The target was a DUF3347 domain-containing protein from Bacteroidota.

Target sequence: MQNENQLKSVFDNYFVVKNAMIYSAGNATSIASKELFTAIKNVKMDKPEMDVHMVWMKVVNKIKEDAEHIADTKDKKNQRNHFTTLSKDIYTLINVAKYEVPVYFQFCPMHNGGKGANWVSKENTVKNPYYGSQMLSCGKTVETIK

Starting antibody Fv, with heavy (HC) and light (LC) chains each numbered sequentially: VH: QVQLQESGPGLVKPSETLSLTCTVSGGSVIEDGYFWGWIRQPPGKGLEWIGSIFIRGFPSYNPSLKSRVTISVDTSKNQFSLKMNSMTAADTAVYYCARLRIREDEEDDGITLVSFEYWGQGTLVTVSS VL: QSALTQPPSVSGAPGQRVAISCTGSSAVIGPNNTVHWYQQLPRTAPKLLIYGNHKRPSGVPDRFSGSQSGTSASLVITGLQPEDEADYFCQSFILSYMYAVFGTGTKVTVL

The predicted pose of the binder on its target:
Amino acid sequence: MQNENQLKSVFDNYFVVKNAMIYSAGNATSIASKELFTAIKNVKMDKPEMDVHMVWMKVVNKIKEDAEHIADTKDKKNQRNHFTTLSKDIYTLINVAKYEVPVYFQFCPMHNGGKGANWVSKENTVKNPYYGSQMLSCGKTVETIK
Amino acid sequence: QVQLQESGPGLVKPSETLSLTCTVSGGSVIEDGYFWGWIRQPPGKGLEWIGSIFIRGFPSYNPSLKSRVTISVDTSKNQFSLKMNSMTAADTAVYYCARLRIREDEEDDGITLVSFEYWGQGTLVTVSS
Amino acid sequence: QSALTQPPSVSGAPGQRVAISCTGSSAVIGPNNTVHWYQQLPRTAPKLLIYGNHKRPSGVPDRFSGSQSGTSASLVITGLQPEDEADYFCQSFILSYMYAVFGTGTKVTVL
């Protein structure tokens, strides 16, 4: 019971950051990422499954650093850049740590001059976080994580 | 300078599958910032975008054609291709391959620009019994 | 299928000014959907003429200019010359659907 709550808080706060980015609110994104940073710091990985522990140790410092950079700025471009790397590490983590419902790994090729970007969502409906309302429906689900 | 050349049959029978290839020279089919598309033009009519293929092989197709179109890339041959199933007389057209460019327009506050920078010569495909 | 409408033809004498409109809905032309223009000379492939509403690629004469206002874009040719006799197409790309739209095309005739 208690172990699920600690990782759940990291994922829940990631989704809050993603949703803040969808509505193009740099200040709201910064505030949401402060909560994500706090959730990451407060994780206690006491007696986790081996694969969860190994991935957590690989990603924890990286996701913490990205959350802090997103929190420390209101510049949407800088926030988007760090959200790209954050999303890759969250994907790696959520693949081994079970979330309470299926989640969707999504991709849009139009970000960053056509290099593209990924994110994780609780909804199969695409709402692109990198461009706000301008490109809200750009992308598709490339993987369902159960 | 990049050059594009279409190749494939000029005549296709109704209900058959069209297969066209575009050979890229003077550049790479996997070059960053550049992507690949197919456009057709029925005789005496306008241009119709068929589809394009973006990074990681991510395709996007004209909704009216999507059910019967596949665009793919062959990096070993520096080519990309179009396959279109269930051809009809309405599909008679000149088929062009083209290179798309995606860039941010720094003069207009980072607006994303997507244009068809280079075009092949075009190849006429006739669908007839 | 085209959500971009152009007049079917325009004409002018050498030296005159012609303008070609390209109109659509706000979903196709607007602050975030810029317009590009292509020139298609007889029996040739289209060639990029104007991009980003008004920018000229290297080698395009300055007598070609473009603009956009509201849900309409315009290509203007001043000092019309015989070699400008061609079909002209506008194009937009709708980022949210990853969808390219070409205009209906305009034939320019030089009298």
């Amino acid at each position: 019971m208690q172990n699920e709550n600690q990782l759940k808080s990291v994922f829940d706060n990631y989704f809050v950051v993603k949703n803040a980015m969808i509505y193009s609110a740099g200040n709201a994104t910064s505030i949401a990422s402060k909560e994500l940073f706090t959730a990451i710091k407060n994780v206690k990985m006491d007696k986790p499954e081996m694969d969860v522990h190994m991935v957590w140790m690989k990603v924890v410092n990286k996701i913490k650093e990205d959350a802090e950079h997103i929190a420390d700025t209101k510049d949407k471009k800088n926030q988007r850049n760090h959200f790209t790397t954050l999303s890759k590490d969250i994907y790696t983590l959520i693949n081994v740590a079970k979330y309470e419902v299926p989640v969707y790994f999504q991709f849009c090729p139009m970000h960053n001059g056509g290099k593209g970007a990924n994110w994780v969502s609780k909804e199969n409906t695409v709402k692109n976080p990198y461009y706000g309302s301008q490109m809200l429906s750009c992308g598709k689900t490339v993987e369902t994580i159960k | 300078q990049v050059q594009l050349q279409e190749s494939g049959p000029g005549l296709v029978k109704p209900s058959e599958t069209l297969s066209l290839t575009c050979t890229v020279s003077g550049g790479s089919v996997i070059e960053d910032g550049y992507f690949w598309g197919w456009i057709r033009q029925p005789p005496g009519k306008g241009l119709e975008w068929i589809g394009s293929i973006f990074i990681r092989g991510f395709p996007s197709y004209n909704p009216s054609l999507k059910s019967r179109v596949t665009i793919s890339v062959d990096t070993s041959k520096n080519q990309f291709s179009l396959k279109m199933n269930s051809m009809t007389a309405a599909d008679t057209a000149v088929y062009y391959c083209a290179r798309l460019r995606i860039r941010e327009d720094e003069e207009d506050d980072g607006i994303t620009l997507v244009s068809f920078e280079y075009w092949g010569q075009g190849t006429l495909v006739t669908v007839s019994s | 299928q085209s959500a971009l409408t152009q007049p079917p033809s325009v004409s002018g004498a050498p030296g005159q000014r012609v303008a070609i409109s390209c109109t659509g809905s706000s979903a196709v032309i607007g602050p975030n959907n810029t317009v590009h223009w292509y020139q298609q000379l007889p029996r040739t492939a289209p060639k990029l003429l104007i991009y980003g509403n008004h920018k000229r690629p290297s080698g395009v004469p300055d007598r070609f200019s473009g603009s956009q206002s509201g849900t309409s874009a315009s290509l203007v040719i001043t000092g019309l010359q015989p070699e400008d006799e061609a079909d002209y197409f506008c194009q937009s790309f709708i980022l949210s659907y990853m969808y390219a739209v070409f205009g209906t095309g305009t034939k320019v005739t030089v009298l």

All structures and outcomes here were computed, and none was tested in the lab.

The first step combined HC Gly33His/Phe54Pro/Phe58Asp, in CDR-H1 and CDR-H2, with LC Ser96Ile in CDR-L3. The starting design, which served as the reference, had no reliable placement on the target, so the old residues had no assignable contacts. The variant ranked worse and was dropped. It did not settle on the target either, leaving the loss unexplained.

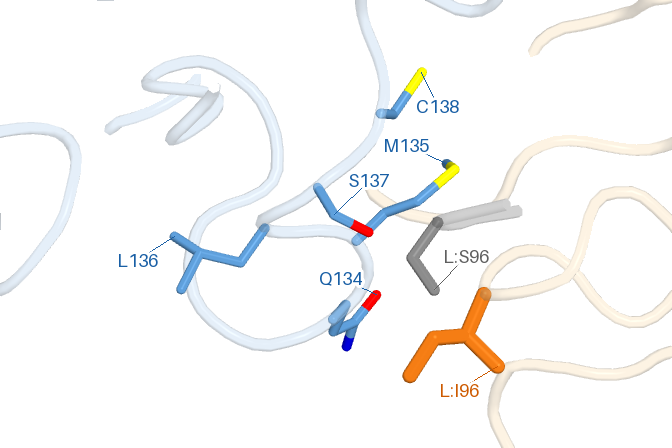
LC Ser96Ile near target Gln134 through Cys138, with the old side chain gray, the new one orange and target residues blue. These views use one predicted model apiece and draw its polar contacts as dashes; some don't hold up in repeat predictions, and the text doesn't count them.

Next came HC Ile55Leu, which moved a side-chain branch at a CDR-H2 position with no established partner. Predicted binding was weaker, and isoleucine stayed. The pose remained too uncertain to suggest why.

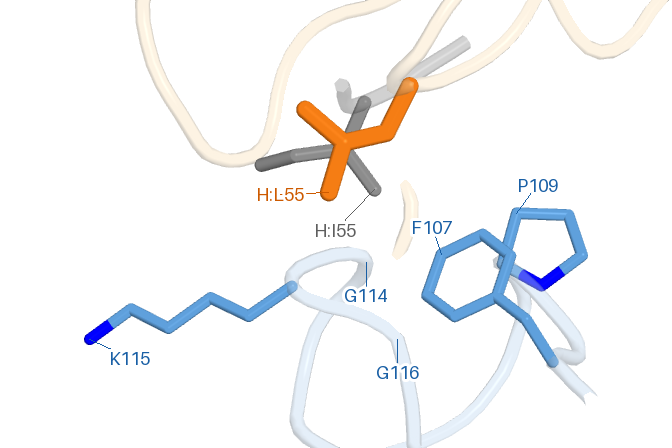
HC Ile55Leu beside target Phe107, Pro109 and Lys115.

LC Tyr97Phe removed a hydroxyl from a CDR-L3 residue that also lacked defined contacts. The ranking hardly moved, so the reference was unchanged. There was still no dependable binding mode.

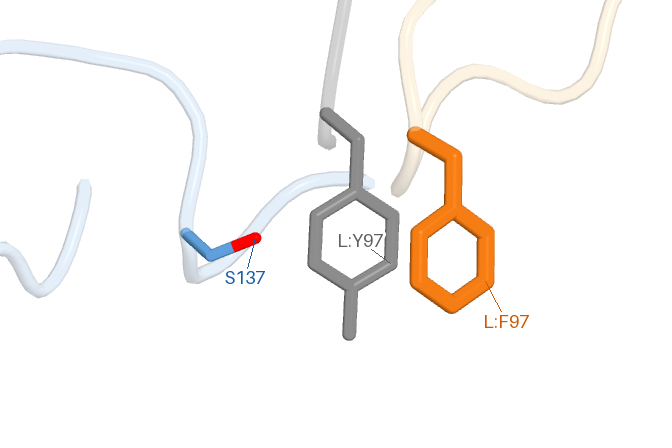
LC Tyr97Phe with target Ser137.

HC Gly110Asp put an acid in CDR-H3, in place of a glycine with no known partner. The swap was predicted to stabilize the complex, and this design became the reference. The antibody now adopted a definite pose, with HC Asp110 forming salt bridges to Lys76 and Arg80 on a target helix. Matching that positive patch probably anchored the loop, and replacing a flexible glycine may also have helped.

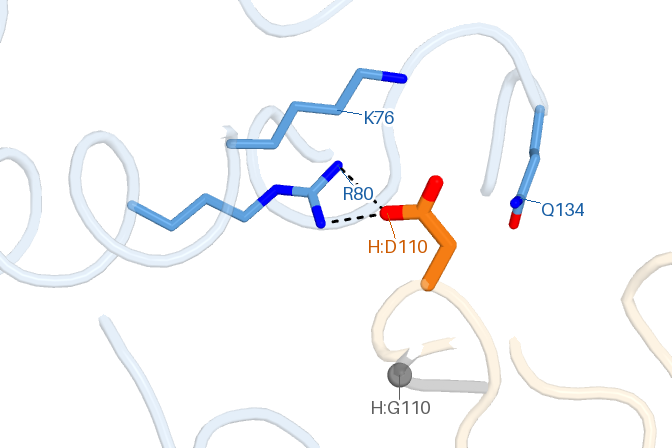
HC Gly110Asp with target Lys76, Arg80 and Gln134, the old binder overlaid on the new pose.

In the same loop, HC Val114Met lengthened a residue that only grazed target Met110. The modelled interaction got far weaker, and valine was retained. The antibody no longer docked convincingly. So faint a contact hardly explains this, though the compact, branched valine may have supported the loop's shape.

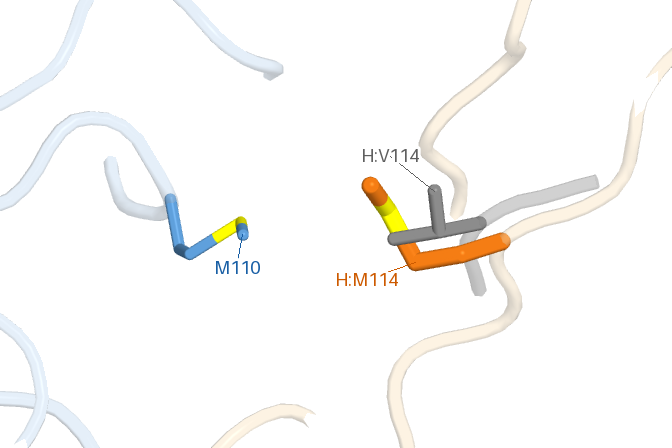
HC Val114Met next to target Met110.

The following step joined HC Phe35Leu/Asp110Glu to LC Asn32Asp/Tyr97Trp. HC Phe35, in CDR-H1, had rested on target Gly114, while HC Asp110 held its salt bridges. LC Asn32, in CDR-L1, had lain against target Gln134, and LC Tyr97 had brushed target Ser137. The result was a poorer predicted binder and was set aside. Its placement became uncertain. The longer glutamate may have fitted the basic patch less well, but any of the swaps could have been responsible.

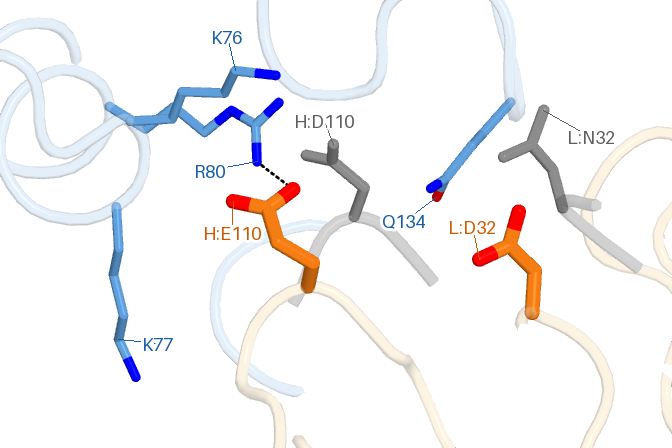
HC Asp110Glu and LC Asn32Asp with target Lys76, Lys77, Arg80 and Gln134.

HC Arg56Ser shortened a CDR-H2 residue that leaned on target Phe107. Predicted binding was about the same, and the reference kept arginine. Serine still reached Phe107, while other contacts shifted. HC Gly33 gained a backbone hydrogen bond with target Gly113, HC Phe54 met target Gly114, and HC Glu104 met target Lys77. Meanwhile HC Phe35 left target Gly114, and HC Ile55 left target Phe107 and Pro109. These gains and losses plausibly cancelled.

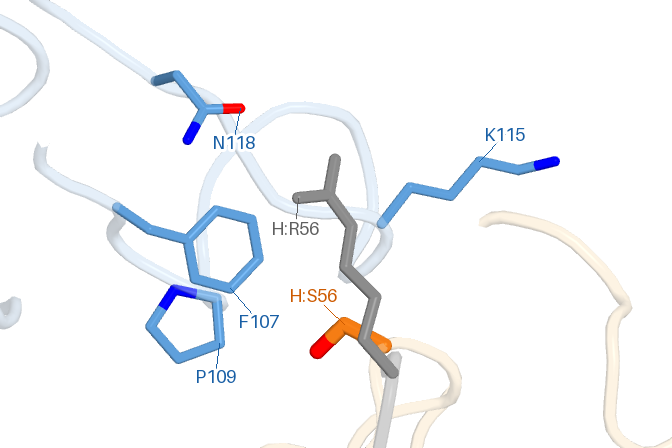
HC Arg56Ser among target Phe107, Pro109, Lys115 and Asn118.

HC Asp32Glu/Phe35Gly was then tried with LC Ser96Asn/Tyr97Ser. In CDR-H1, Asp32 had skimmed target Lys115 and Phe35 had sat against target Gly114. In CDR-L3, the Ser96 backbone had hydrogen-bonded to target Ser137, which Tyr97 only just reached. This design ranked far better and became the reference, carrying all four swaps forward.

LC Asn96 kept the backbone bond and added hydrogen bonds to the target's Ser137 side chain and the backbone of Leu136 and Ser137. An amide can both donate and accept such bonds, which suits an exposed loop. The longer HC Glu32 lay against target Lys115, while HC Gly35 and LC Ser97 made no lasting contact. Elsewhere, HC Gly33 gained a backbone-to-backbone bond with target Gly114, and HC Phe58 reached target Gly139. Shedding two bulky rings may have let the loops seat more closely, although no single swap could be credited.

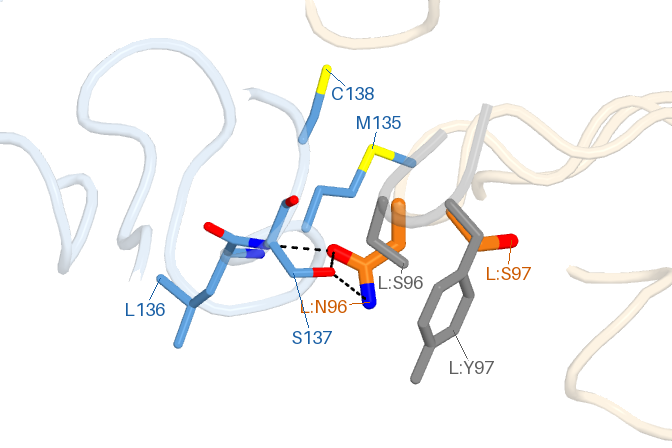
LC Ser96Asn/Tyr97Ser alongside target Met135, Leu136, Ser137 and Cys138.

Another combination paired HC Gly33Asp with LC Phe93Tyr/Leu95Ile/Asn96Asp. HC Gly33 and LC Asn96 had made the hydrogen bonds just described. In CDR-L3, Phe93 had touched target Met110, and Leu95 had nestled among target Met110, Tyr131 and Met135. Together the swaps were predicted to destabilize the complex, and none was kept.

The hydrogen bonds survived, LC Tyr93 still met target Met110, and HC Asp33 even gained a salt bridge to target Lys115, though LC Ile95 lost target Tyr131. The contacts gave no clear explanation. One possibility is that stripping water from the new acids cost more than their interactions repaid.

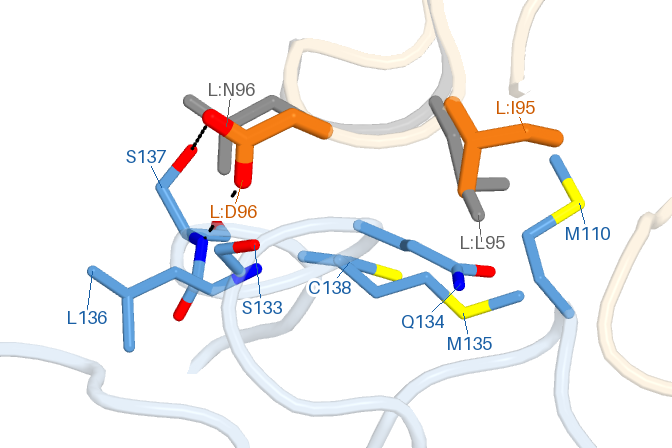
LC Leu95Ile/Asn96Asp with target Met110 and Ser133 through Cys138.

LC Met98Thr changed a CDR-L3 residue that lay across target Pro109, Met110 and Cys138. Predicted binding weakened, so methionine remained. Threonine touched only Cys138, probably because it was too short to span this nonpolar patch.

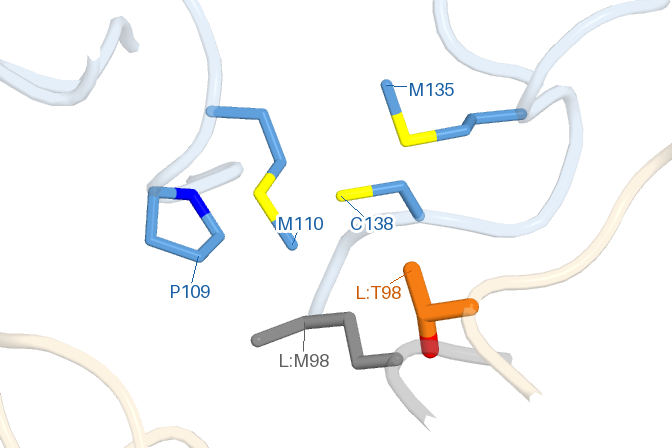
LC Met98Thr near target Pro109, Met110, Met135 and Cys138.

HC Arg56Ser then returned on the current reference, where the arginine both contacted target Phe107 and hydrogen-bonded to target Asn118. It gave a far poorer predicted binder and was discarded. No trustworthy pose remained. The same swap had been neutral before the Asn118 bond appeared, which suggests that the interface had come to depend on this arginine.

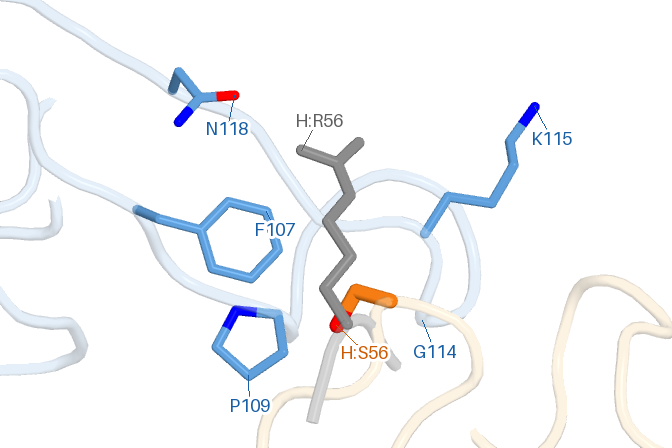
HC Arg56Ser with target Phe107, Pro109, Gly114, Lys115 and Asn118.

HC Arg56Tyr placed an aromatic ring at that same position facing target Phe107 and Asn118. The design ranked worse, and arginine stayed. Tyrosine preserved the Phe107 contact but not the bond to Asn118, so bulk alone apparently could not replace arginine's long, polar reach.

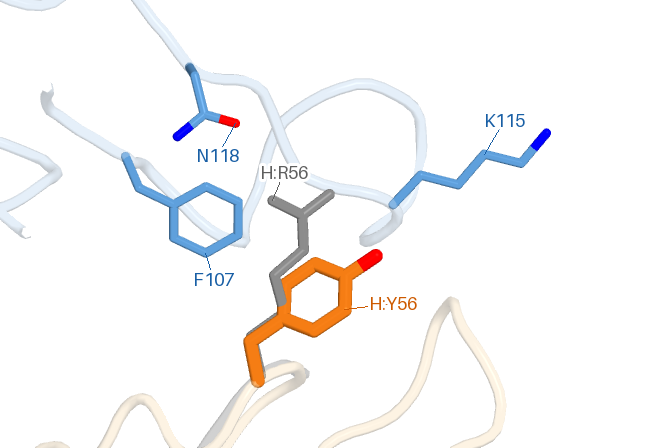
HC Arg56Tyr beside target Phe107, Lys115 and Asn118.

HC Phe54Trp enlarged a CDR-H2 ring that rested on target Pro109 and Met110. The modelled interaction was essentially unchanged, and the swap was not adopted. Tryptophan kept both partners, and the HC Asp110 backbone gained a hydrogen bond to target Gln134. Phenylalanine seemingly covered this patch well enough already.

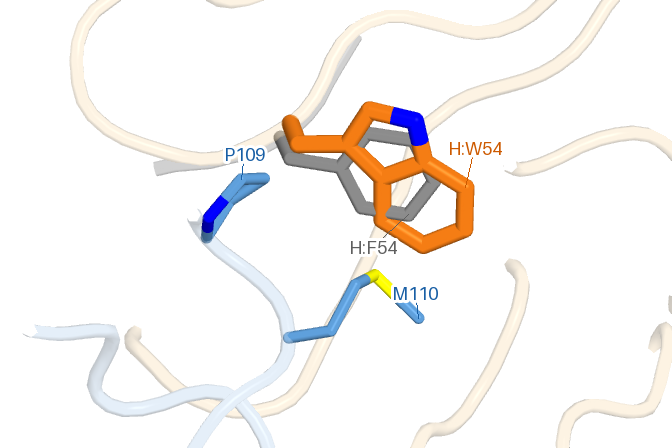
HC Phe54Trp with target Pro109 and Met110.

LC Leu95Ile was tested alone, altering the residue that touched target Met110, Tyr131 and Met135. It ranked about level with the reference, which kept leucine. Isoleucine contacted only Met135, suggesting that the other contacts were dispensable. The earlier loss involving this swap therefore probably came from its companions or from their combination.

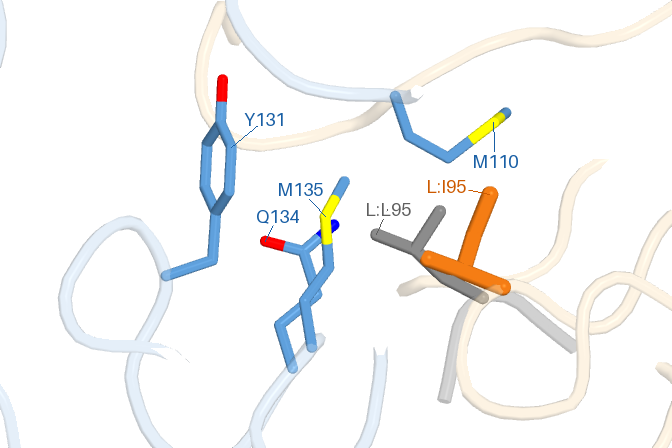
LC Leu95Ile among target Met110, Tyr131, Gln134 and Met135.

The best design overall carried HC Asp32Glu/Phe35Gly/Gly110Asp and LC Ser96Asn/Tyr97Ser. It ranked far better than the start, and its interface was predicted with moderate confidence.

Final sequence: VH: QVQLQESGPGLVKPSETLSLTCTVSGGSVIEEGYGWGWIRQPPGKGLEWIGSIFIRGFPSYNPSLKSRVTISVDTSKNQFSLKMNSMTAADTAVYYCARLRIREDEEDDDITLVSFEYWGQGTLVTVSS VL: QSALTQPPSVSGAPGQRVAISCTGSSAVIGPNNTVHWYQQLPRTAPKLLIYGNHKRPSGVPDRFSGSQSGTSASLVITGLQPEDEADYFCQSFILNSMYAVFGTGTKVTVL

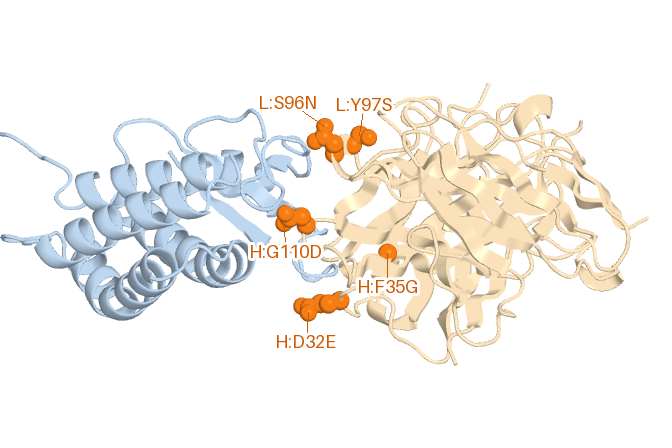
The whole final complex, with the target pale blue, the binder pale orange and side chains that differ from the start as orange spheres.

For this target, the predictions favored acids facing the basic helix. The clearest case was HC Asp110 against target Lys76 and Arg80, accompanied by HC Glu104 and Asp109 at target Lys77. They also favored nonpolar cover for target Phe107, Pro109, Met110 and Met135, supplied by HC Phe54, Ile55 and Phe58 and by LC Phe93, Leu95 and the long Met98. Around that patch sat the hydrogen bonds: HC Arg56 to target Asn118, the HC Gly33 backbone to target Gly114, and the LC Asn96 amide to target Leu136 and Ser137. That asparagine, HC Glu32 and small residues at HC 35 and LC 97 were favored as a group.

A larger ring at HC 54 or isoleucine at LC 95 was tolerated without gain. The predictions argued against shortening LC Met98 to threonine, lengthening HC Val114 to methionine, or replacing HC Arg56 once it reached target Asn118. More tentatively, they disfavored extra acids at HC 33 and LC 96, even when a new salt bridge appeared.